Side-chain swaps in a minibinder for a gammaproteobacterial transcriptional regulator

A lone phenylalanine stood out among the glutamates and aliphatic side chains of the binding site on the target, a transcriptional regulator from Gammaproteobacteria. The binder was a helical chain of 64 residues. All structures were computer models, and every effect on binding was predicted from them rather than measured.

Target sequence: MTVAAFKDTCYSFALAAQPYLYIADQHHYEETLQLIENLLEEADDSKNNPINAVIELLSQAVETYENNDKELVEFENYAMAQSSDLTVLRVLMDQHALGTADLPEIGSKSMVSRVLSGQRSLNKNHIKALSERFNLDPALFF

Starting binder: MYILIRKEEDIEKALEEVKHNKDDAAYYLKRTKIFVRIQQRKGELTEEILELYIELLTAYKILS

A model of the two together, with the target as the first chain:
């Protein structure tokens, strides 16, 4: 590719892409989401697929717009509020490959099973011990 | 090498990959948020997808 041909390509890209790289309103935000969805249908996990670079560029522009979107920030807060003490416990067990026999902080295998099924609740002593074992802020459980 | 988040199964794979890596968790959380928004605007956001997103957000908070 010649320098002149490359410059022509860059100019054409800039004209087409500008409203999606520098998203200024909800209309272009929604169009950018649609564009990302369409590109994802064509993409694969291949490192060398050039469409992945375009997806990354558009995803960054979307993220920048979303960081200033009050409604999206409220959605994220709502989603985190749906996280329960059981969500934290299940994620910890998965992250550390723990079974019901591996949580003496809660008690017996039977007790852990009843906590996981929702028949029993984690108490303050359980949360304290789990937080100490895994070096967590206890507030994550609440 | 990051996977693309295009369907529910991809979020499950992302959760497995981020078990102990905060930077991977941050990356996949951002990509999953875009997917959730796409599904939400299409009216195709399911409880299953939302639960996976909440798990990923929880995993990120645990690693923080």

That phenylalanine, target F75, initially lay against V36 and R37 of the binder's second helix, whose basic residues paired with nearby target glutamates. The binder's third helix covered a hydrophobic stretch from target A79 to L92, and its N-terminal loop reached target L40 and D45. Each design was compared with the parent sequence, the best one found up to that point.

1. Swapping L to R at position 57, in the third helix, lowered predicted affinity. Leucine had rested against target A79 and M80. Arginine kept M80 and formed a salt bridge with target E76, but binder K33 lost its own bridge to that glutamate. The design seems to have given up hydrophobic contact merely to exchange one ion pair for another, and it was dropped.

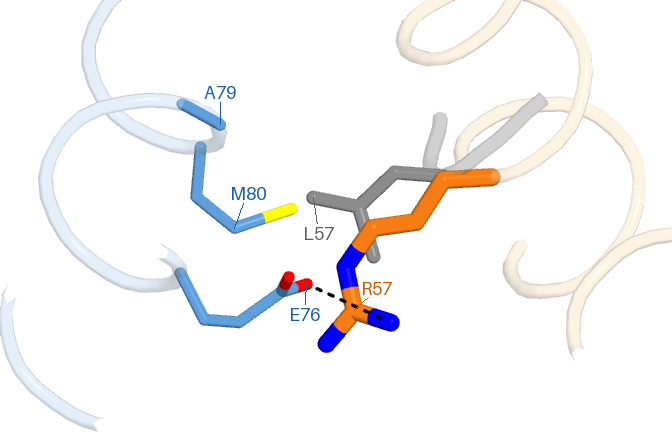
L to R at binder position 57 beside target E76, A79 and M80, with the old side chain gray, the new one orange and target residues blue. Dashes in these pictures mark polar contacts in a single prediction; the description keeps to bonds found in a majority of the models.

2. The swaps Y to F at position 2, V to A at 18, L to Y at 57 and A to L at 59 together gave stronger predicted binding. Binder F2 met target K47 and N52, where tyrosine had found no lasting partner. Binder L59 settled against target V91, which alanine had only grazed, Y57 retained target M80, and A18 lay outside the interface. Added hydrophobic contact is a plausible cause, although no single swap could be credited. This design became the parent sequence.

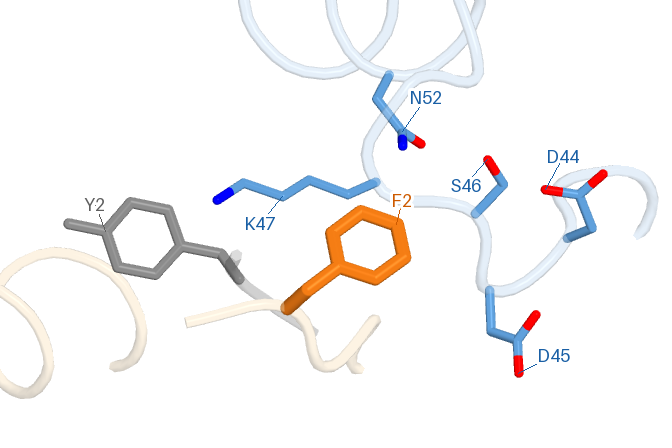
Y to F at binder position 2, with target D44, D45, S46, K47 and N52.

3. With L to I at position 59, predicted affinity was essentially unchanged. Both isomers lay against target V91, suggesting that this contact was indifferent to where the side chain branched. Leucine was retained.

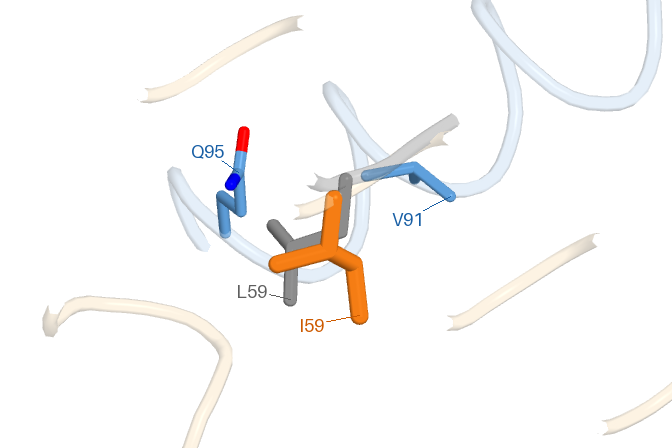
L to I at binder position 59, near target V91 and Q95.

4. Combining L to K at position 4, R to S at 41, E to Y at 55 and K to I at 61 produced a poorer predicted binder. Lysine gave up the leucine's contacts with target L40 and A43, and binder R6 also slipped from both. The short serine lost target E30 and hardly reached L33. These losses apparently outweighed the new hydrogen bond from binder Y55 to target D94, while I61 simply preserved contact with target L140. None of the swaps was kept.

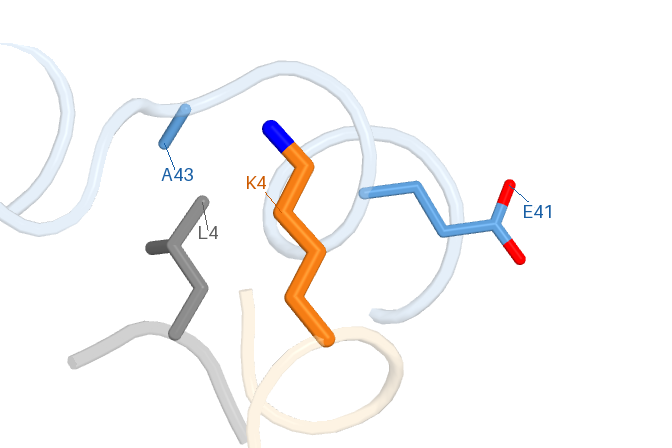
L to K at binder position 4 near target E41 and A43, with the old binder superimposed on the new pose.

5. Predicted binding was far weaker after I to F at position 5, Q to L at 40, K to H at 42 and I to K at 62. The complex could not be modelled reliably, so the new contacts were unknown. In the parent sequence, binder Q40 had touched target F75, K42 had paired with target E37, and I62 had nestled among target V88, V91, L92 and L136. Placing a charge in that hydrophobic cluster was a likely, though unproven, cause. The design was discarded.

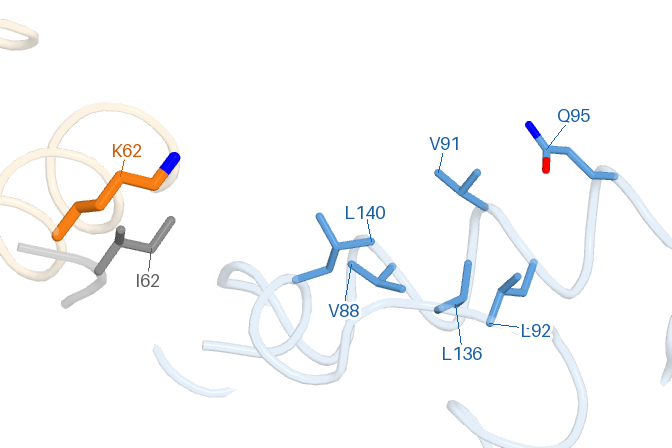
I to K at binder position 62, with target V88, V91, L92, Q95, L136 and L140.

6. Reverting F to Y at position 2 left predicted affinity about level, although the contacts with target K47 and N52 disappeared. They evidently contributed little, which suggests that the gain in design 2 came from its other swaps. Phenylalanine stayed in the parent sequence.

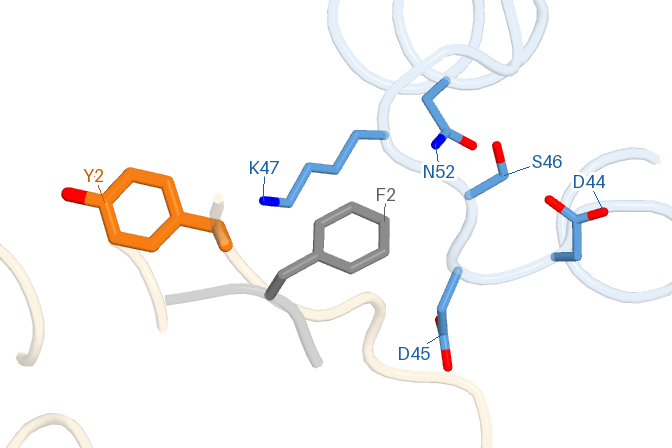
F to Y at binder position 2, beside target D44 through K47 and N52.

7. A design with F to Y at position 2, L to F at 4, R to H at 37 and K to L at 61 was predicted to bind about as well as the parent sequence. Tyrosine again lost the loop contacts, while the larger binder F4 kept target L40 and A43 and added N52 and I55. Binder H37 replaced a salt bridge to target E66 with a hydrogen bond and stayed against F75. Leucine met target L140 as lysine had, implying that this contact needed only a carbon chain. The swaps were not adopted.

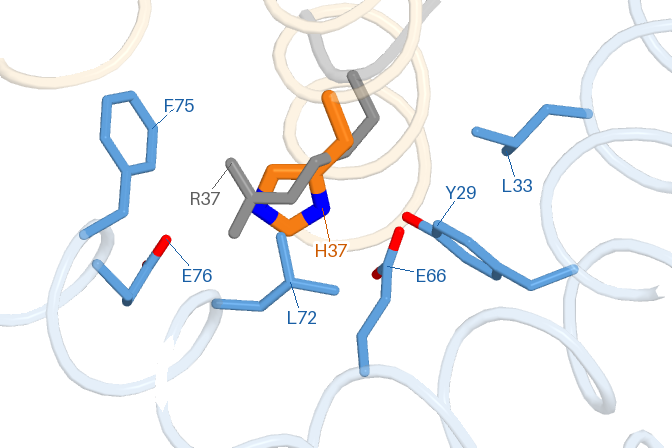
R to H at binder position 37, among target Y29, L33, E66, L72, F75 and E76.

8. Predicted affinity increased with I to V at position 34, in the second helix. Valine, smaller by one methylene, kept target I36 and S59 but no longer reached V62. Elsewhere, binder Y53 gained contact with target E76 as K33 lost its bridge there. The smaller side chain may have let the helix seat more comfortably, though the contacts did not establish this. The swap was carried forward.

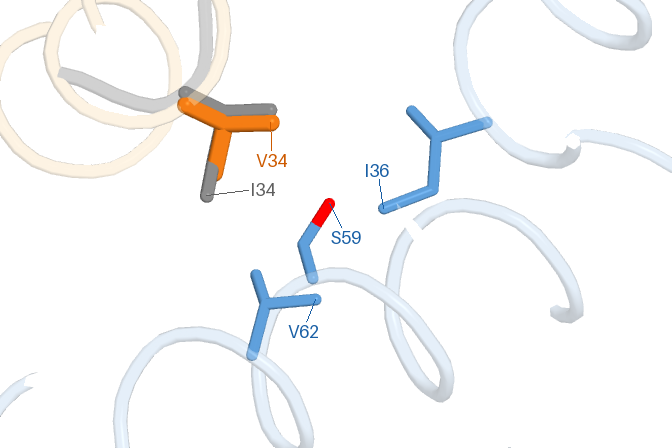
I to V at binder position 34, against target I36, S59 and V62.

9. The combination of M to P at position 1, D to E at 23, R to Q at 31 and E to T at 55 was a better predicted binder. Positions 1 and 23 had no persistent target partner before or after. Glutamine, like arginine, only skimmed target E56 and S59, and threonine made less contact with target V91 than glutamate had. The contacts did not explain the gain, but all four swaps entered the parent sequence.

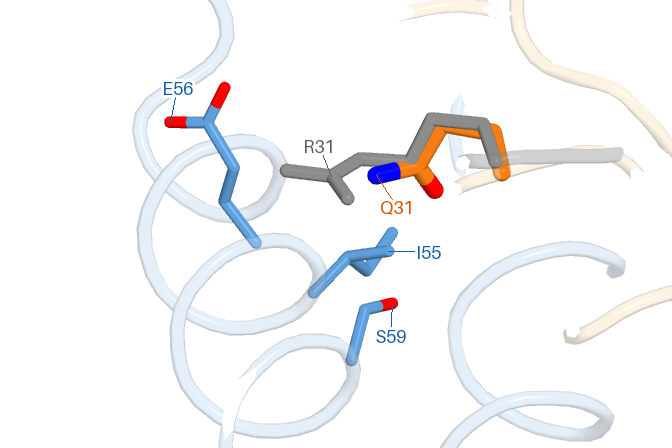
R to Q at binder position 31, near target I55, E56 and S59.

10. Swapping K to I at position 30, Q to R at 31, R to Y at 37 and I to L at 62 sharply decreased predicted affinity. Isoleucine lost the lysine's hydrogen bond to target Q60 and salt bridge to E63. Tyrosine touched target Y29 and L72 but forfeited the arginine's bridge to E66 and hydrogen bond to the L72 backbone. Binder R31 met target I36, and L62 still occupied the hydrophobic cluster. The lost polar bonds may have been responsible, and the design was set aside.

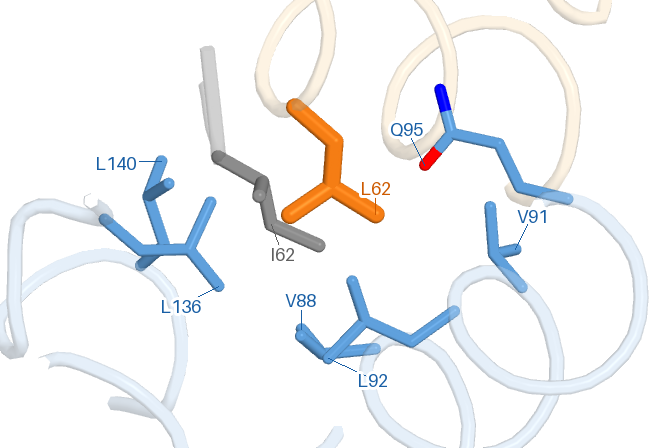
I to L at binder position 62, among target V88, V91, L92, Q95, L136 and L140.

11. With L to D at position 4, R to E at 6, K to R at 19 and R to Y at 41, predicted affinity was much lower. Binder R6 had bridged to target D45 and hydrogen-bonded to the backbone of L40 and A43, while binder L4 had leaned on target L40. Neither acidic replacement held any contact, plausibly because this target loop is itself acidic. Binder R19 gained a bridge to target D94, and Y41 lost the one to target E37. The parent sequence was retained.

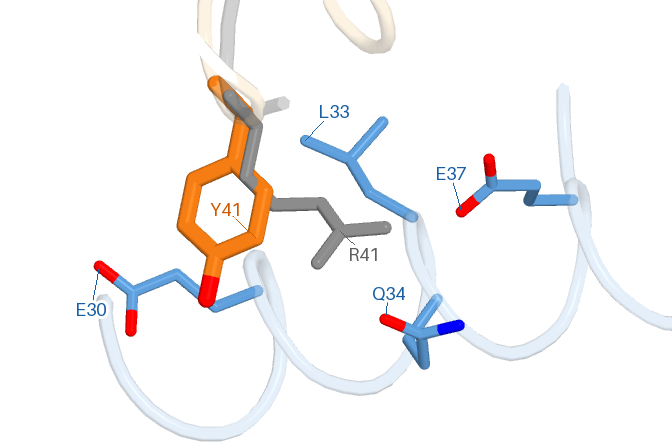
R to Y at binder position 41, with target E30, L33, Q34 and E37.

12. The swaps K to E at position 33, R to F at 41, K to M at 42 and L to F at 63 made a far poorer predicted binder. At 33, a salt bridge to target E66 gave way to a negative charge close to both E66 and E76. The uncharged residues at 41 and 42 lost their bridges to target E37, and position 63 remained peripheral. Stripping so much positive charge from a helix facing glutamates probably caused the decline. The design was rejected.

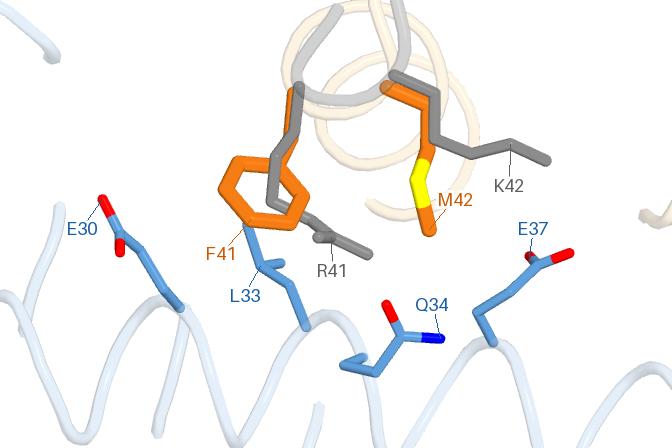
R to F at binder position 41 and K to M at 42, opposite target E30, L33, Q34 and E37.

13. K to L at position 30 made no clear difference to predicted binding. Leucine gave up the polar bonds to target Q60 and E63 but lay against both and S59, while binder K33 took over the bridge to E63. The lysine thus appeared replaceable, making its loss a less likely explanation for design 10. The parent sequence stood.

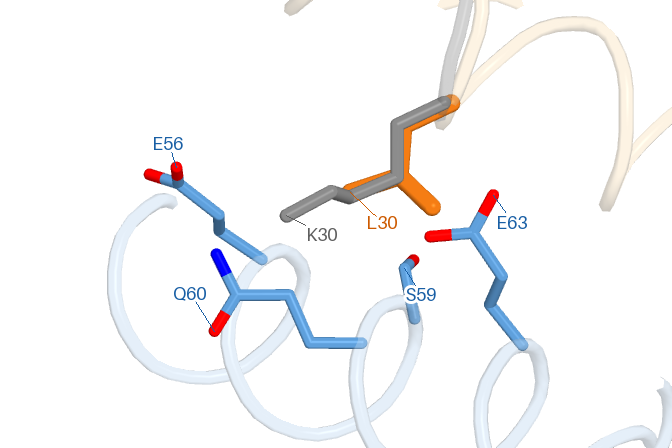
K to L at binder position 30, near target E56, S59, Q60 and E63.

14. After R to E at position 41, predicted affinity stayed about the same. Glutamate lost the bridge to target E37 and approached the like-charged E30, but kept contact with L33. Binder R37 gained a bridge to target E76, perhaps compensating. The charge at 41 was therefore unlikely to account alone for the declines in designs 4, 11 and 12. Arginine was kept.

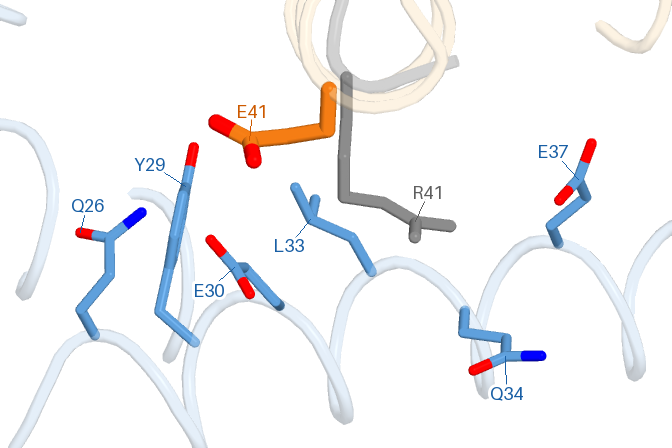
R to E at binder position 41, with target Q26, Y29, E30, L33, Q34 and E37.

15. Together, K to N at position 30, Q to R at 31, K to Q at 33 and V to Q at 34 left predicted binding similar. Binder N30 and Q33 lost their salt bridges, but R31 paired with target E56 and E63, and Q33 hydrogen-bonded to target E66. Binder Q34 traded contact with target I36 for hydrogen bonds to S59, while Y53 lost its contacts. Gains and losses apparently balanced, and the swaps were not taken up.

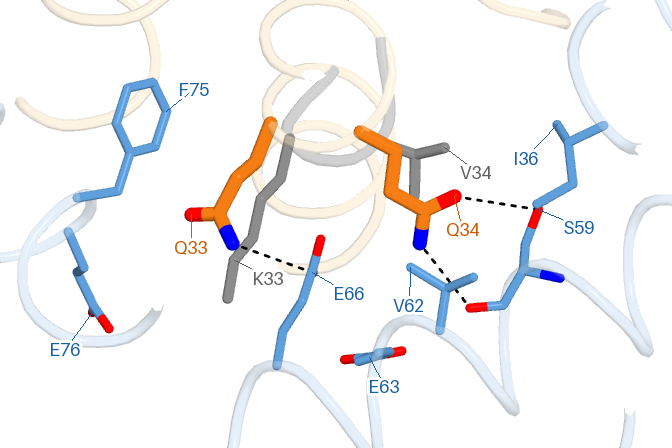
V to Q at binder position 34 and K to Q at 33, with target I36, S59, V62, E63, E66, F75 and E76.

16. Swapping E to I at position 17, in the first helix, gave higher predicted affinity. Neither residue contacted the target consistently. Elsewhere, binder L4 gained a backbone hydrogen bond to target D45, and binder R37 bridged to target E76 while leaving F75. Removing a negative charge may have suited the acidic site, but any effect was indirect. This design became the parent sequence.

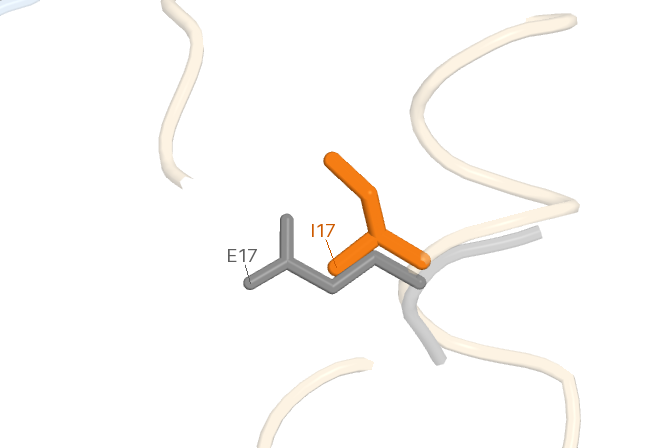
E to I at binder position 17, with no target residue near enough to be drawn.

17. Predicted binding weakened greatly with F to I at position 2, R to M at 6, Q to R at 31 and L to A at 45. Methionine still touched target L40 but could not reproduce the arginine's backbone hydrogen bonds or its bridge to D45. Binder I2 largely withdrew from the target loop, and A45 lost a faint contact with target F75. Binder R31 gained bonds to target E56 and S59, yet these apparently could not offset the loosened N-terminal loop. The design was dropped.

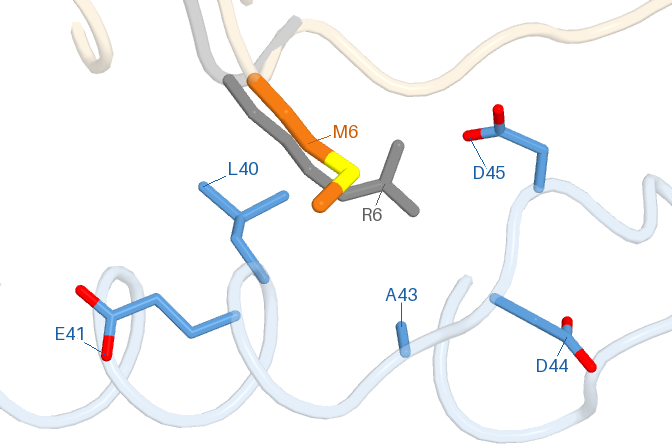
R to M at binder position 6, beside target L40, E41, A43, D44 and D45.

Design 16 was the best overall, with a confidently modelled interface and far stronger predicted binding than the starting binder.

Final binder: PFILIRKEEDIEKALEIAKHNKEDAAYYLKQTKVFVRIQQRKGELTEEILELYITLYTLYKILS

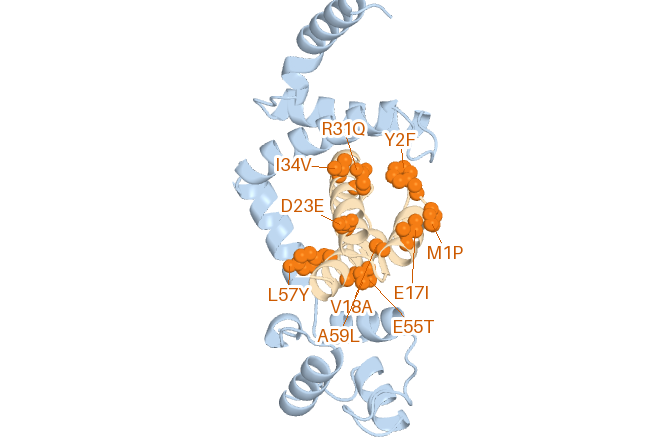
The final complex, with the target pale blue, the binder pale orange and side chains that differ from the start as orange spheres.

The predictions favored a binder that engaged three regions of the target. At the N-terminal loop, they favored a hydrophobic residue at position 4 against target L40 and arginine at 6 to bind D45 and the neighboring backbone. Both designs that replaced this arginine fared much worse, although each carried other swaps.

Along the second helix, valine was preferred to isoleucine at 34, and the best design used K33, R37 and K42 to pair with target E66, E76 and E37. Positions 30 and 41 were individually tolerant, and hydrogen-bonding residues could stand in at 33 and 37 when accompanied by other swaps.

On the third helix, the predictions favored mainly hydrophobic side chains: I54 against target A79, tyrosine or leucine at 57 against M80, leucine or isoleucine at 59 against V91, and I62 among V88, V91 and L92, with T58 hydrogen-bonding to target S83. Away from the interface, isoleucine was preferred to glutamate at 17. They disfavored arginine at 57 and, on the less certain evidence of combined swaps, lysine at 62, charged residues at 4, glutamate at 6 or 33, and the removal of several basic residues facing the target's glutamates without replacing their bonds.